Student: The target is a putative pterin-4-alpha-carbinolamine dehydratase from a Marinimicrobia bacterium: MSCLSENEIQDRLLELNGWNFNENAVRKTFTFETYMESIGFINRLAEIAEEANHHPDMVVGWCRIDVAFTSHDQGGVTLACIQMAKAAESVL

The starting binder is a nanobody, numbered sequentially along its chain: QLQLVESGGGLVQAGGSLRLSCTASGSISTAGWFRQGPGKEREFVAYISGKFGTPYYADSVKGRFTISRDNAKNTLYLQMNSLKSEDTAVYYCAAFDAAYLAWDVWGKGTRVTVSS

The predicted pose of the binder on its target:
Amino acid sequence: MSCLSENEIQDRLLELNGWNFNENAVRKTFTFETYMESIGFINRLAEIAEEANHHPDMVVGWCRIDVAFTSHDQGGVTLACIQMAKAAESVL
Amino acid sequence: QLQLVESGGGLVQAGGSLRLSCTASGSISTAGWFRQGPGKEREFVAYISGKFGTPYYADSVKGRFTISRDNAKNTLYLQMNSLKSEDTAVYYCAAFDAAYLAWDVWGKGTRVTVSS
């Protein structure tokens, strides 16, 4: 499994809404009407990530979750990172 | 190839209850329910983790719906209580495949109509 080029990353992100490639990761900010809705999303994403053994970095703000996927082992964005971004969308 | 078959949909009055079943042709791990209402995109309803059996719910159904499974029968259930007209949708069973990092097995769906 190897890192994708920036062009490959950008092409794949066209299929996703609101994800961008920045600071060597694919990133999206999720916003919610209430704080507990955002925590619920964190828990749903965390369990899918644990099942997949591919975990995001997350920054938790007030009704706002910043999610980032990158491969620490490979030093960049892999196809698995893109698939995990899709998985995060699936449990909103 | 794994196959999922939903059943239990139908017409029910608001405030009523309905139980959906999803029978798998083989062993399932993380599995769940999604729904698509008229003119809407498909949305997450609930899933149950394969490893620990922990249920997770969309906020719109929390407290009203309960997901469960019987591993011996390869069957997933969705108990729907206090139904609202907004719950009208085709309900799909799906299985998450960690090898593909995706919900890649889907049933054909079962229709639930909640009348007011």

Tutor: All structures and binding outcomes here are computed predictions, not experimental measurements.

Student: The first trial is S49L. Binder S49 hydrogen-bonds to target E47 and rests against it. Would this replacement hurt binding?

Tutor: Yes, it's predicted to hurt. The binder has no reliable pose, perhaps because leucine adds bulk and cannot make that bond. The starting design remains our template, the best so far.

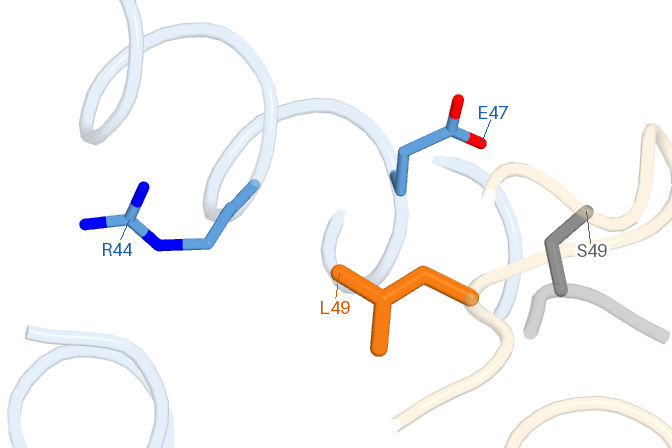
S49L near target R44 and E47, with the old side chain gray, the new one orange and target residues blue. In every panel, a dashed line is a polar contact in that particular model; some don't hold up in repeat predictions, and the text doesn't count them.

Student: Tell me plainly whether S49Y, at that same serine beside target E47, helps or harms.

Tutor: It harms predicted binding. Again no convincing pose emerges. Tyrosine has a hydroxyl, but probably holds it too far out to stand in for serine's.

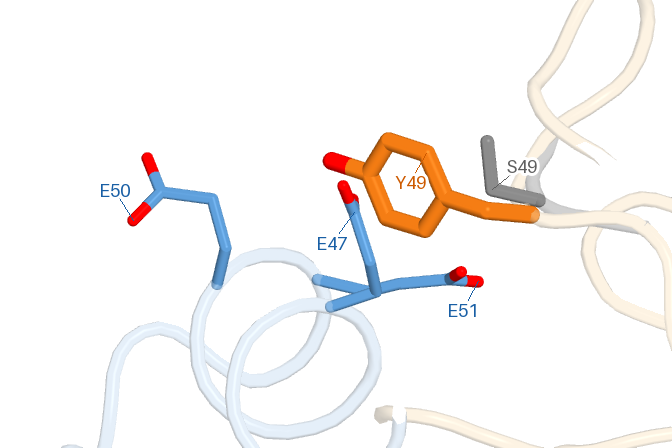
S49Y near target E47, E50 and E51.

Student: Binder Y56 lies against target N43, R44 and E47, hydrogen-bonding to the last. Sort Y56L: stronger binder, weaker binder, or no change.

Tutor: A far stronger binder, as modelled, and the new template. Leucine touches the same residues without the hydrogen bond, while binder T54 gains a bond to target E47 and the backbone of binder K51 gains one to target E51. The smaller side chain may let this loop settle closer.

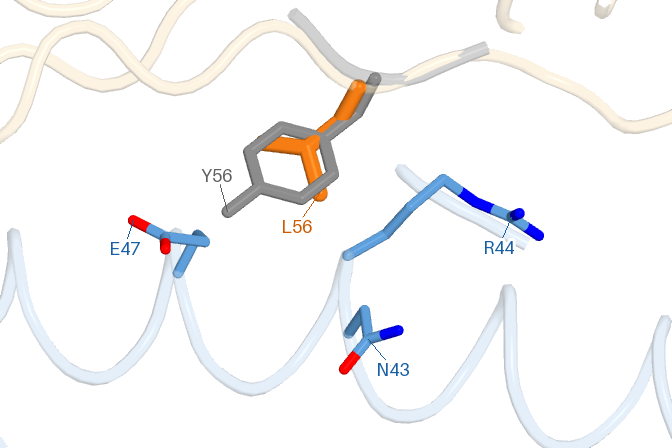
Y56L beside target N43, R44 and E47.

Student: Binder F52 leans on target E50. Would F52S hurt?

Tutor: No, it should actually help, so it joins the template. Serine hydrogen-bonds to target E47, and a small donor plausibly suits this acidic patch better than a hydrophobic ring.

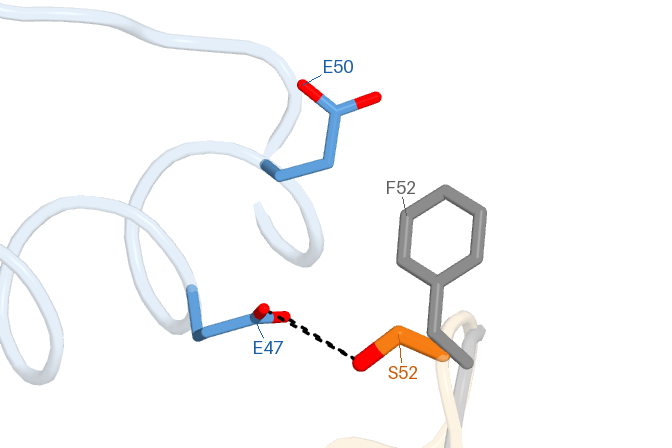
F52S beside target E47 and E50.

Student: Binder F96 sits against target I48 and E51. Does F96I help or harm?

Tutor: It's predicted to harm greatly. No dependable pose remains, suggesting that a short, branched side chain cannot fill the ring's space.

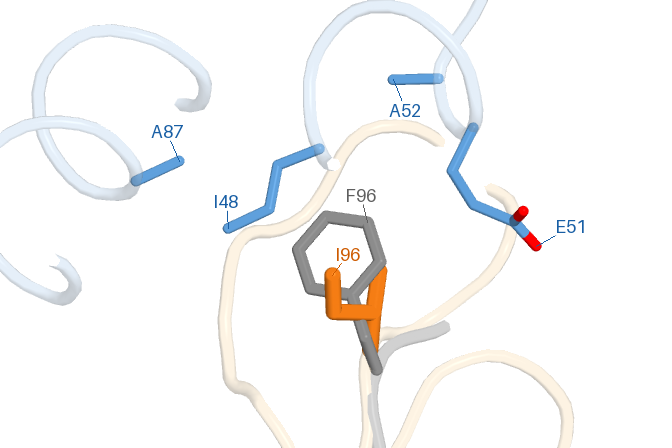
F96I near target I48, E51, A52 and A87.

Student: Binder L101 nestles among target A52, A80, Q83 and M84. Is L101D stronger, weaker or unchanged?

Tutor: Far weaker in the prediction. The binder cannot be placed with confidence, probably because burying a charge in this largely hydrophobic patch is costly.

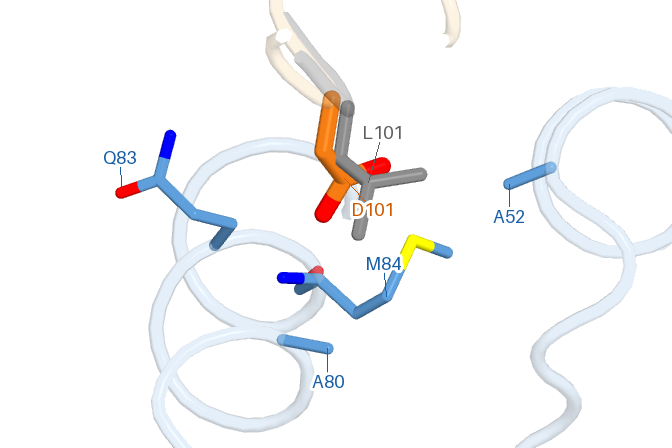
L101D laid onto the earlier design's pose, with target A52, A80, Q83 and M84.

Student: Binder S29 hydrogen-bonds to target E51. Would S29R hurt how the binder sticks?

Tutor: No, the prediction shows no real effect, and the template keeps serine. Arginine forms a salt bridge with target E51, but binder T54 loses its bond to target E47. The gain and loss may cancel.

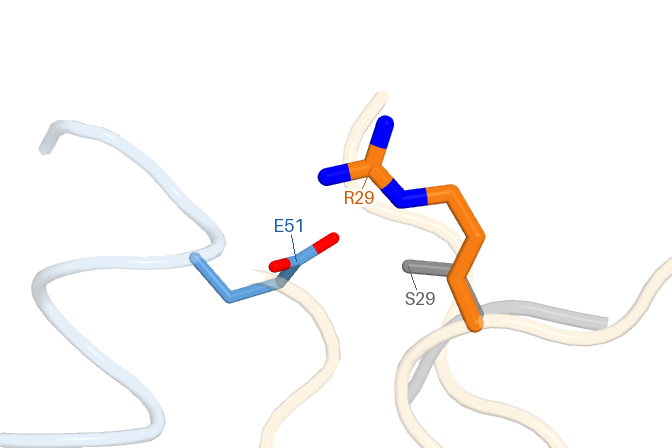
S29R beside target E51.

Student: S49D replaces the binder serine bonded to target E47. Does it help or harm?

Tutor: It harms predicted binding severely. Aspartate puts a negative charge near target E47 and E51, so repulsion is the likely cause. Binder K51 also loses its hydrogen bond to the target's E50 backbone, and binder T54 its bond to target E47.

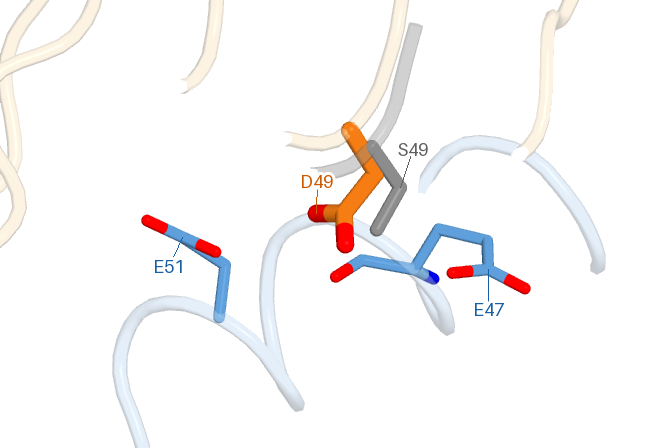
S49D beside target E47 and E51.

Student: The backbone of binder Y100 hydrogen-bonds to target Q83, while binder L101 touches target A52, A80, Q83 and M84. Sort Y100L with L101M: stronger, weaker or no change.

Tutor: Stronger, by prediction, and both enter the template. Binder L100 keeps the backbone bond, and M101 keeps its predecessor's contacts while also reaching target H54. Flexible methionine may fit this patch more fully, but neither replacement is tested alone, so neither can take the credit.

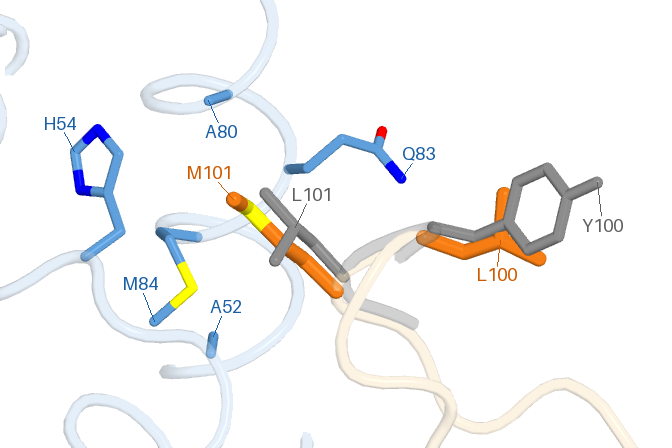
Y100L and L101M with target A52, H54, A80, Q83 and M84.

Student: Binder Y47 covers target R44, E47, I48 and V91, and hydrogen-bonds to the backbones of R44 and I48. Would Y47N hurt?

Tutor: Yes, it's predicted to hurt badly. Asparagine only grazes target I48. Binder W103 loses contact with that residue, and binder K51 loses its backbone bond to target E51. Asparagine seems too short to span this surface.

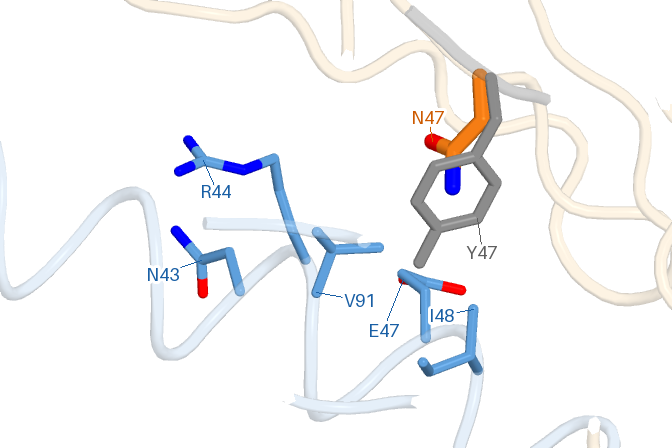
Y47N near target N43, R44, E47, I48 and V91.

Student: Binder T54 hydrogen-bonds to target E47. Tell me whether T54H helps or harms.

Tutor: Neither, really, as computed. Histidine bonds to the same glutamate, so either donor appears adequate. Threonine stays in the template.

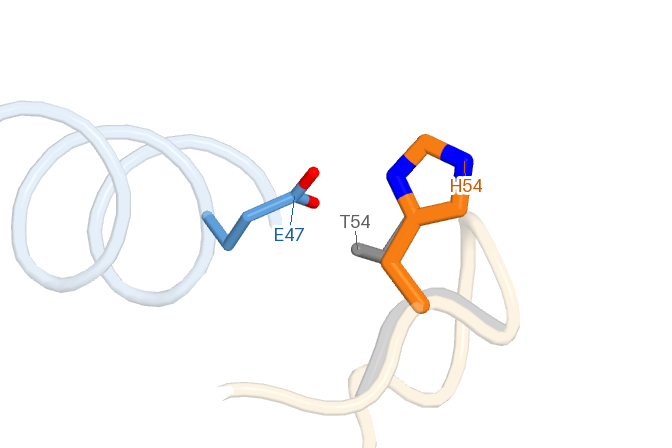
T54H beside target E47.

Student: Y47I replaces the binder tyrosine spanning target R44, E47, I48 and V91. Stronger, weaker or unchanged?

Tutor: Weaker, the prediction says. Isoleucine touches only target R44. Binder F96 picks up target A87, but binder K51's backbone bond and W103's contact with target I48 disappear. Hydrophobicity alone apparently cannot replace tyrosine's reach and hydrogen bonding.

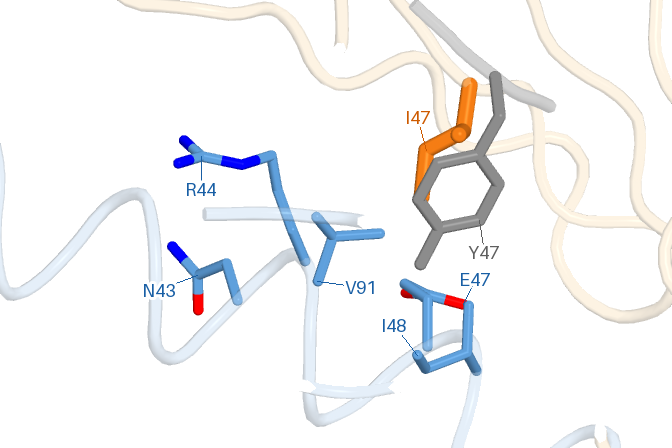
Y47I near target N43, R44, E47, I48 and V91.

Student: Binder K51 touches and hydrogen-bonds to target E50 and E51, and binder F96 now contacts target I48, E51 and A52. Would K51M with F96M hurt?

Tutor: Yes, a large loss is expected. Binder M51 holds target E51 but loses E50, and binder M96 retains only target I48. Binder T30 and A98 stop packing against target E51, and binder L100 loses its bond to target Q83. Losing either the positive charge or the ring could matter, and this trial cannot separate them.

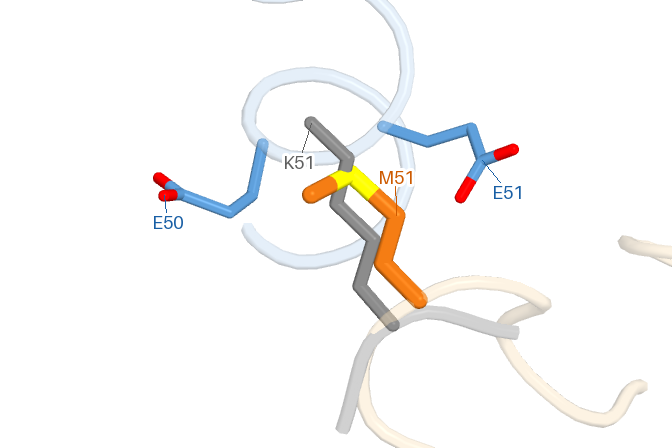
K51M beside target E50 and E51.

Student: Binder L56 rests on target N43, R44 and E47. Does L56K help or harm?

Tutor: It harms modelled binding greatly. Lysine touches the same residues, so the contacts don't explain the drop. A positive charge near target R44 is one possible cause.

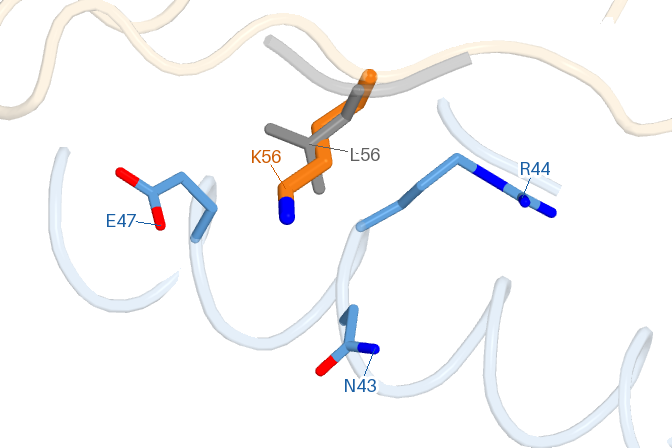
L56K beside target N43, R44 and E47.

Student: F96Y adds a hydroxyl to the binder ring lying against target I48, E51 and A52. Stronger, weaker or no change?

Tutor: A weaker binder is predicted. Tyrosine keeps target I48 and E51 but loses A52. Binder K51 also lets go of target E50, and binder T30 no longer packs against target E51. The hydroxyl may nudge the ring out of a snug fit.

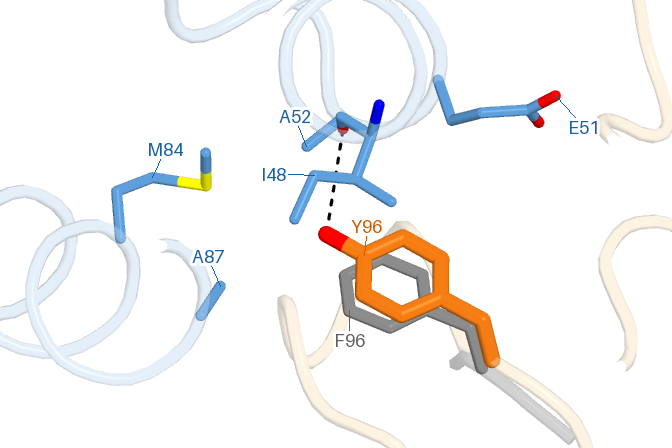
F96Y near target I48, E51, A52, M84 and A87.

Student: Would Y47F with F96V hurt? Both original binder rings touch target I48, with the tyrosine also bonding to the target's backbone and the phenylalanine reaching target E51 and A52.

Tutor: Yes, they're expected to hurt a great deal. Binder F47 preserves the packing but not the hydrogen bonds, and V96 makes no lasting contact. Binder A98 loses target E51, and binder M101 loses target H54 and Q83. The missing hydroxyl, the missing ring or both could be responsible.

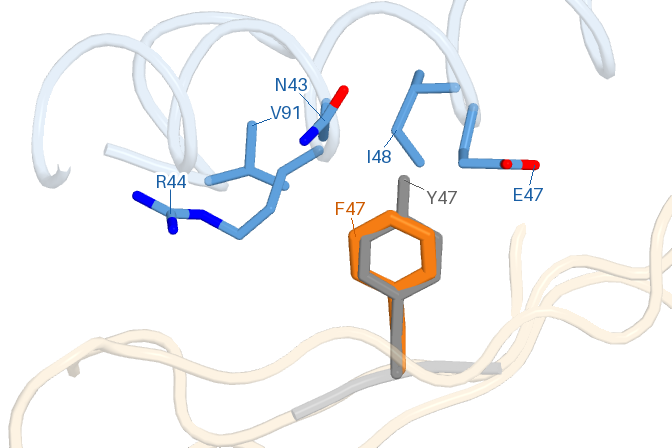
Y47F near target N43, R44, E47, I48 and V91.

Student: Does Y47V help or harm, where the binder's tyrosine covers target R44, E47, I48 and V91?

Tutor: It harms, according to the prediction. Valine has no consistent contact with the target, probably because it is too short. Binder F96 gains target A87, but binder K51 loses its packing against target E50 and E51 and its backbone bond to the latter.

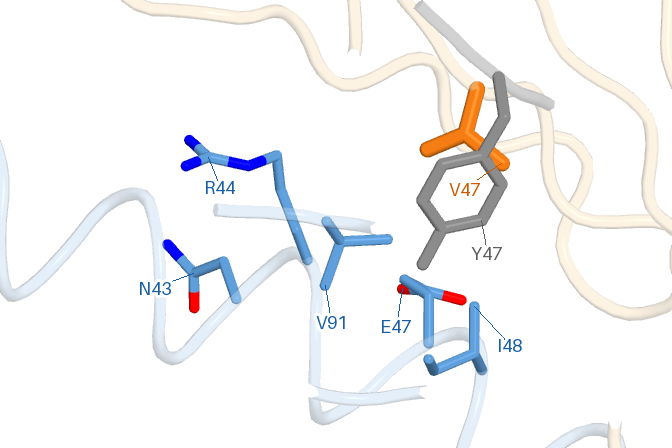
Y47V near target N43, R44, E47, I48 and V91.

Student: Sort Y47E with G50R: stronger, weaker or unchanged. The binder's tyrosine has those same broad contacts, while its G50 just brushes target E51.

Tutor: Far weaker, as modelled. The new glutamate touches only target R44, and the new arginine finds no stable partner. Binder S49 stops packing against target E47, and binder K51 loses target E50. Removing the ring, adding acid near an acidic surface or crowding the glycine's site could each contribute.

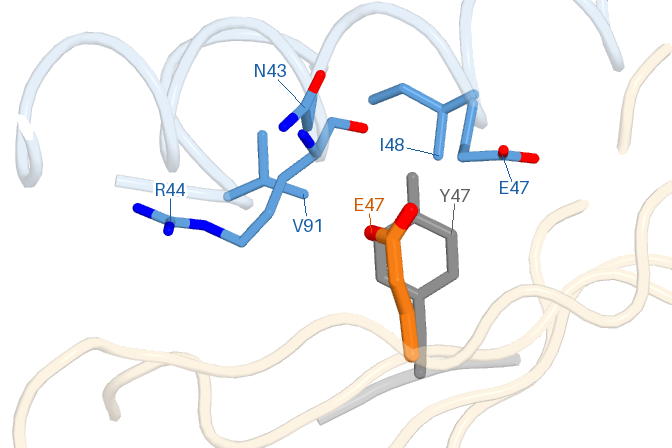
Y47E near target N43, R44, E47, I48 and V91.

Student: Which design comes out best overall?

Tutor: The template carrying F52S, Y56L, Y100L and L101M. It has a confidently modelled interface and is predicted to bind far better than the start: QLQLVESGGGLVQAGGSLRLSCTASGSISTAGWFRQGPGKEREFVAYISGKSGTPLYADSVKGRFTISRDNAKNTLYLQMNSLKSEDTAVYYCAAFDAALMAWDVWGKGTRVTVSS

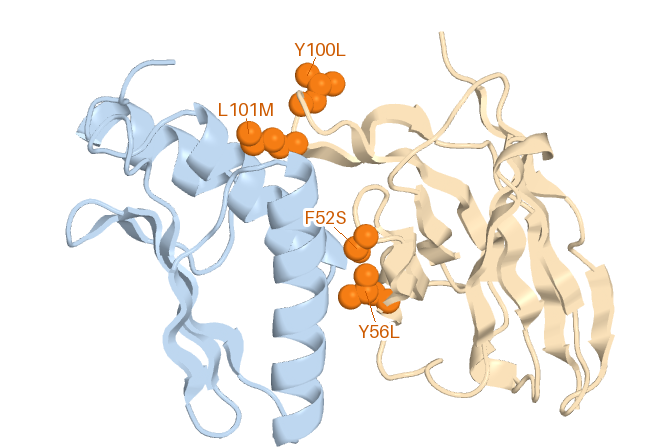
The final complex, with the target pale blue, the binder pale orange and side chains that differ from the start as orange spheres.

Student: So what does this target want from a binder?

Tutor: The predictions favor two aromatic rings against the target helix bearing R44, E47, I48 and E51. One is tyrosine at binder position 47, which both packs and bonds to the backbone, and the other is phenylalanine at 96. Around them, they favor leucine at binder 56 and a hydrophobic side chain at 101, facing target A52, A80 and M84, with binder M101 and L100 the best pairing tried. Binder F44 and W103 add contacts but go untested.

Along the target's acidic E47, E50 and E51, the predictions favor hydrogen-bond donors: serine at binder 49 and 52, and threonine or histidine at 54. Binder T30 and K51 also bond there, though their contributions are never isolated.

The binder changes to avoid, by these predictions, are bulk or negative charge at 49, lysine at 56, aspartate at 101, an added hydroxyl at 96, and smaller nonaromatic side chains in place of either ring.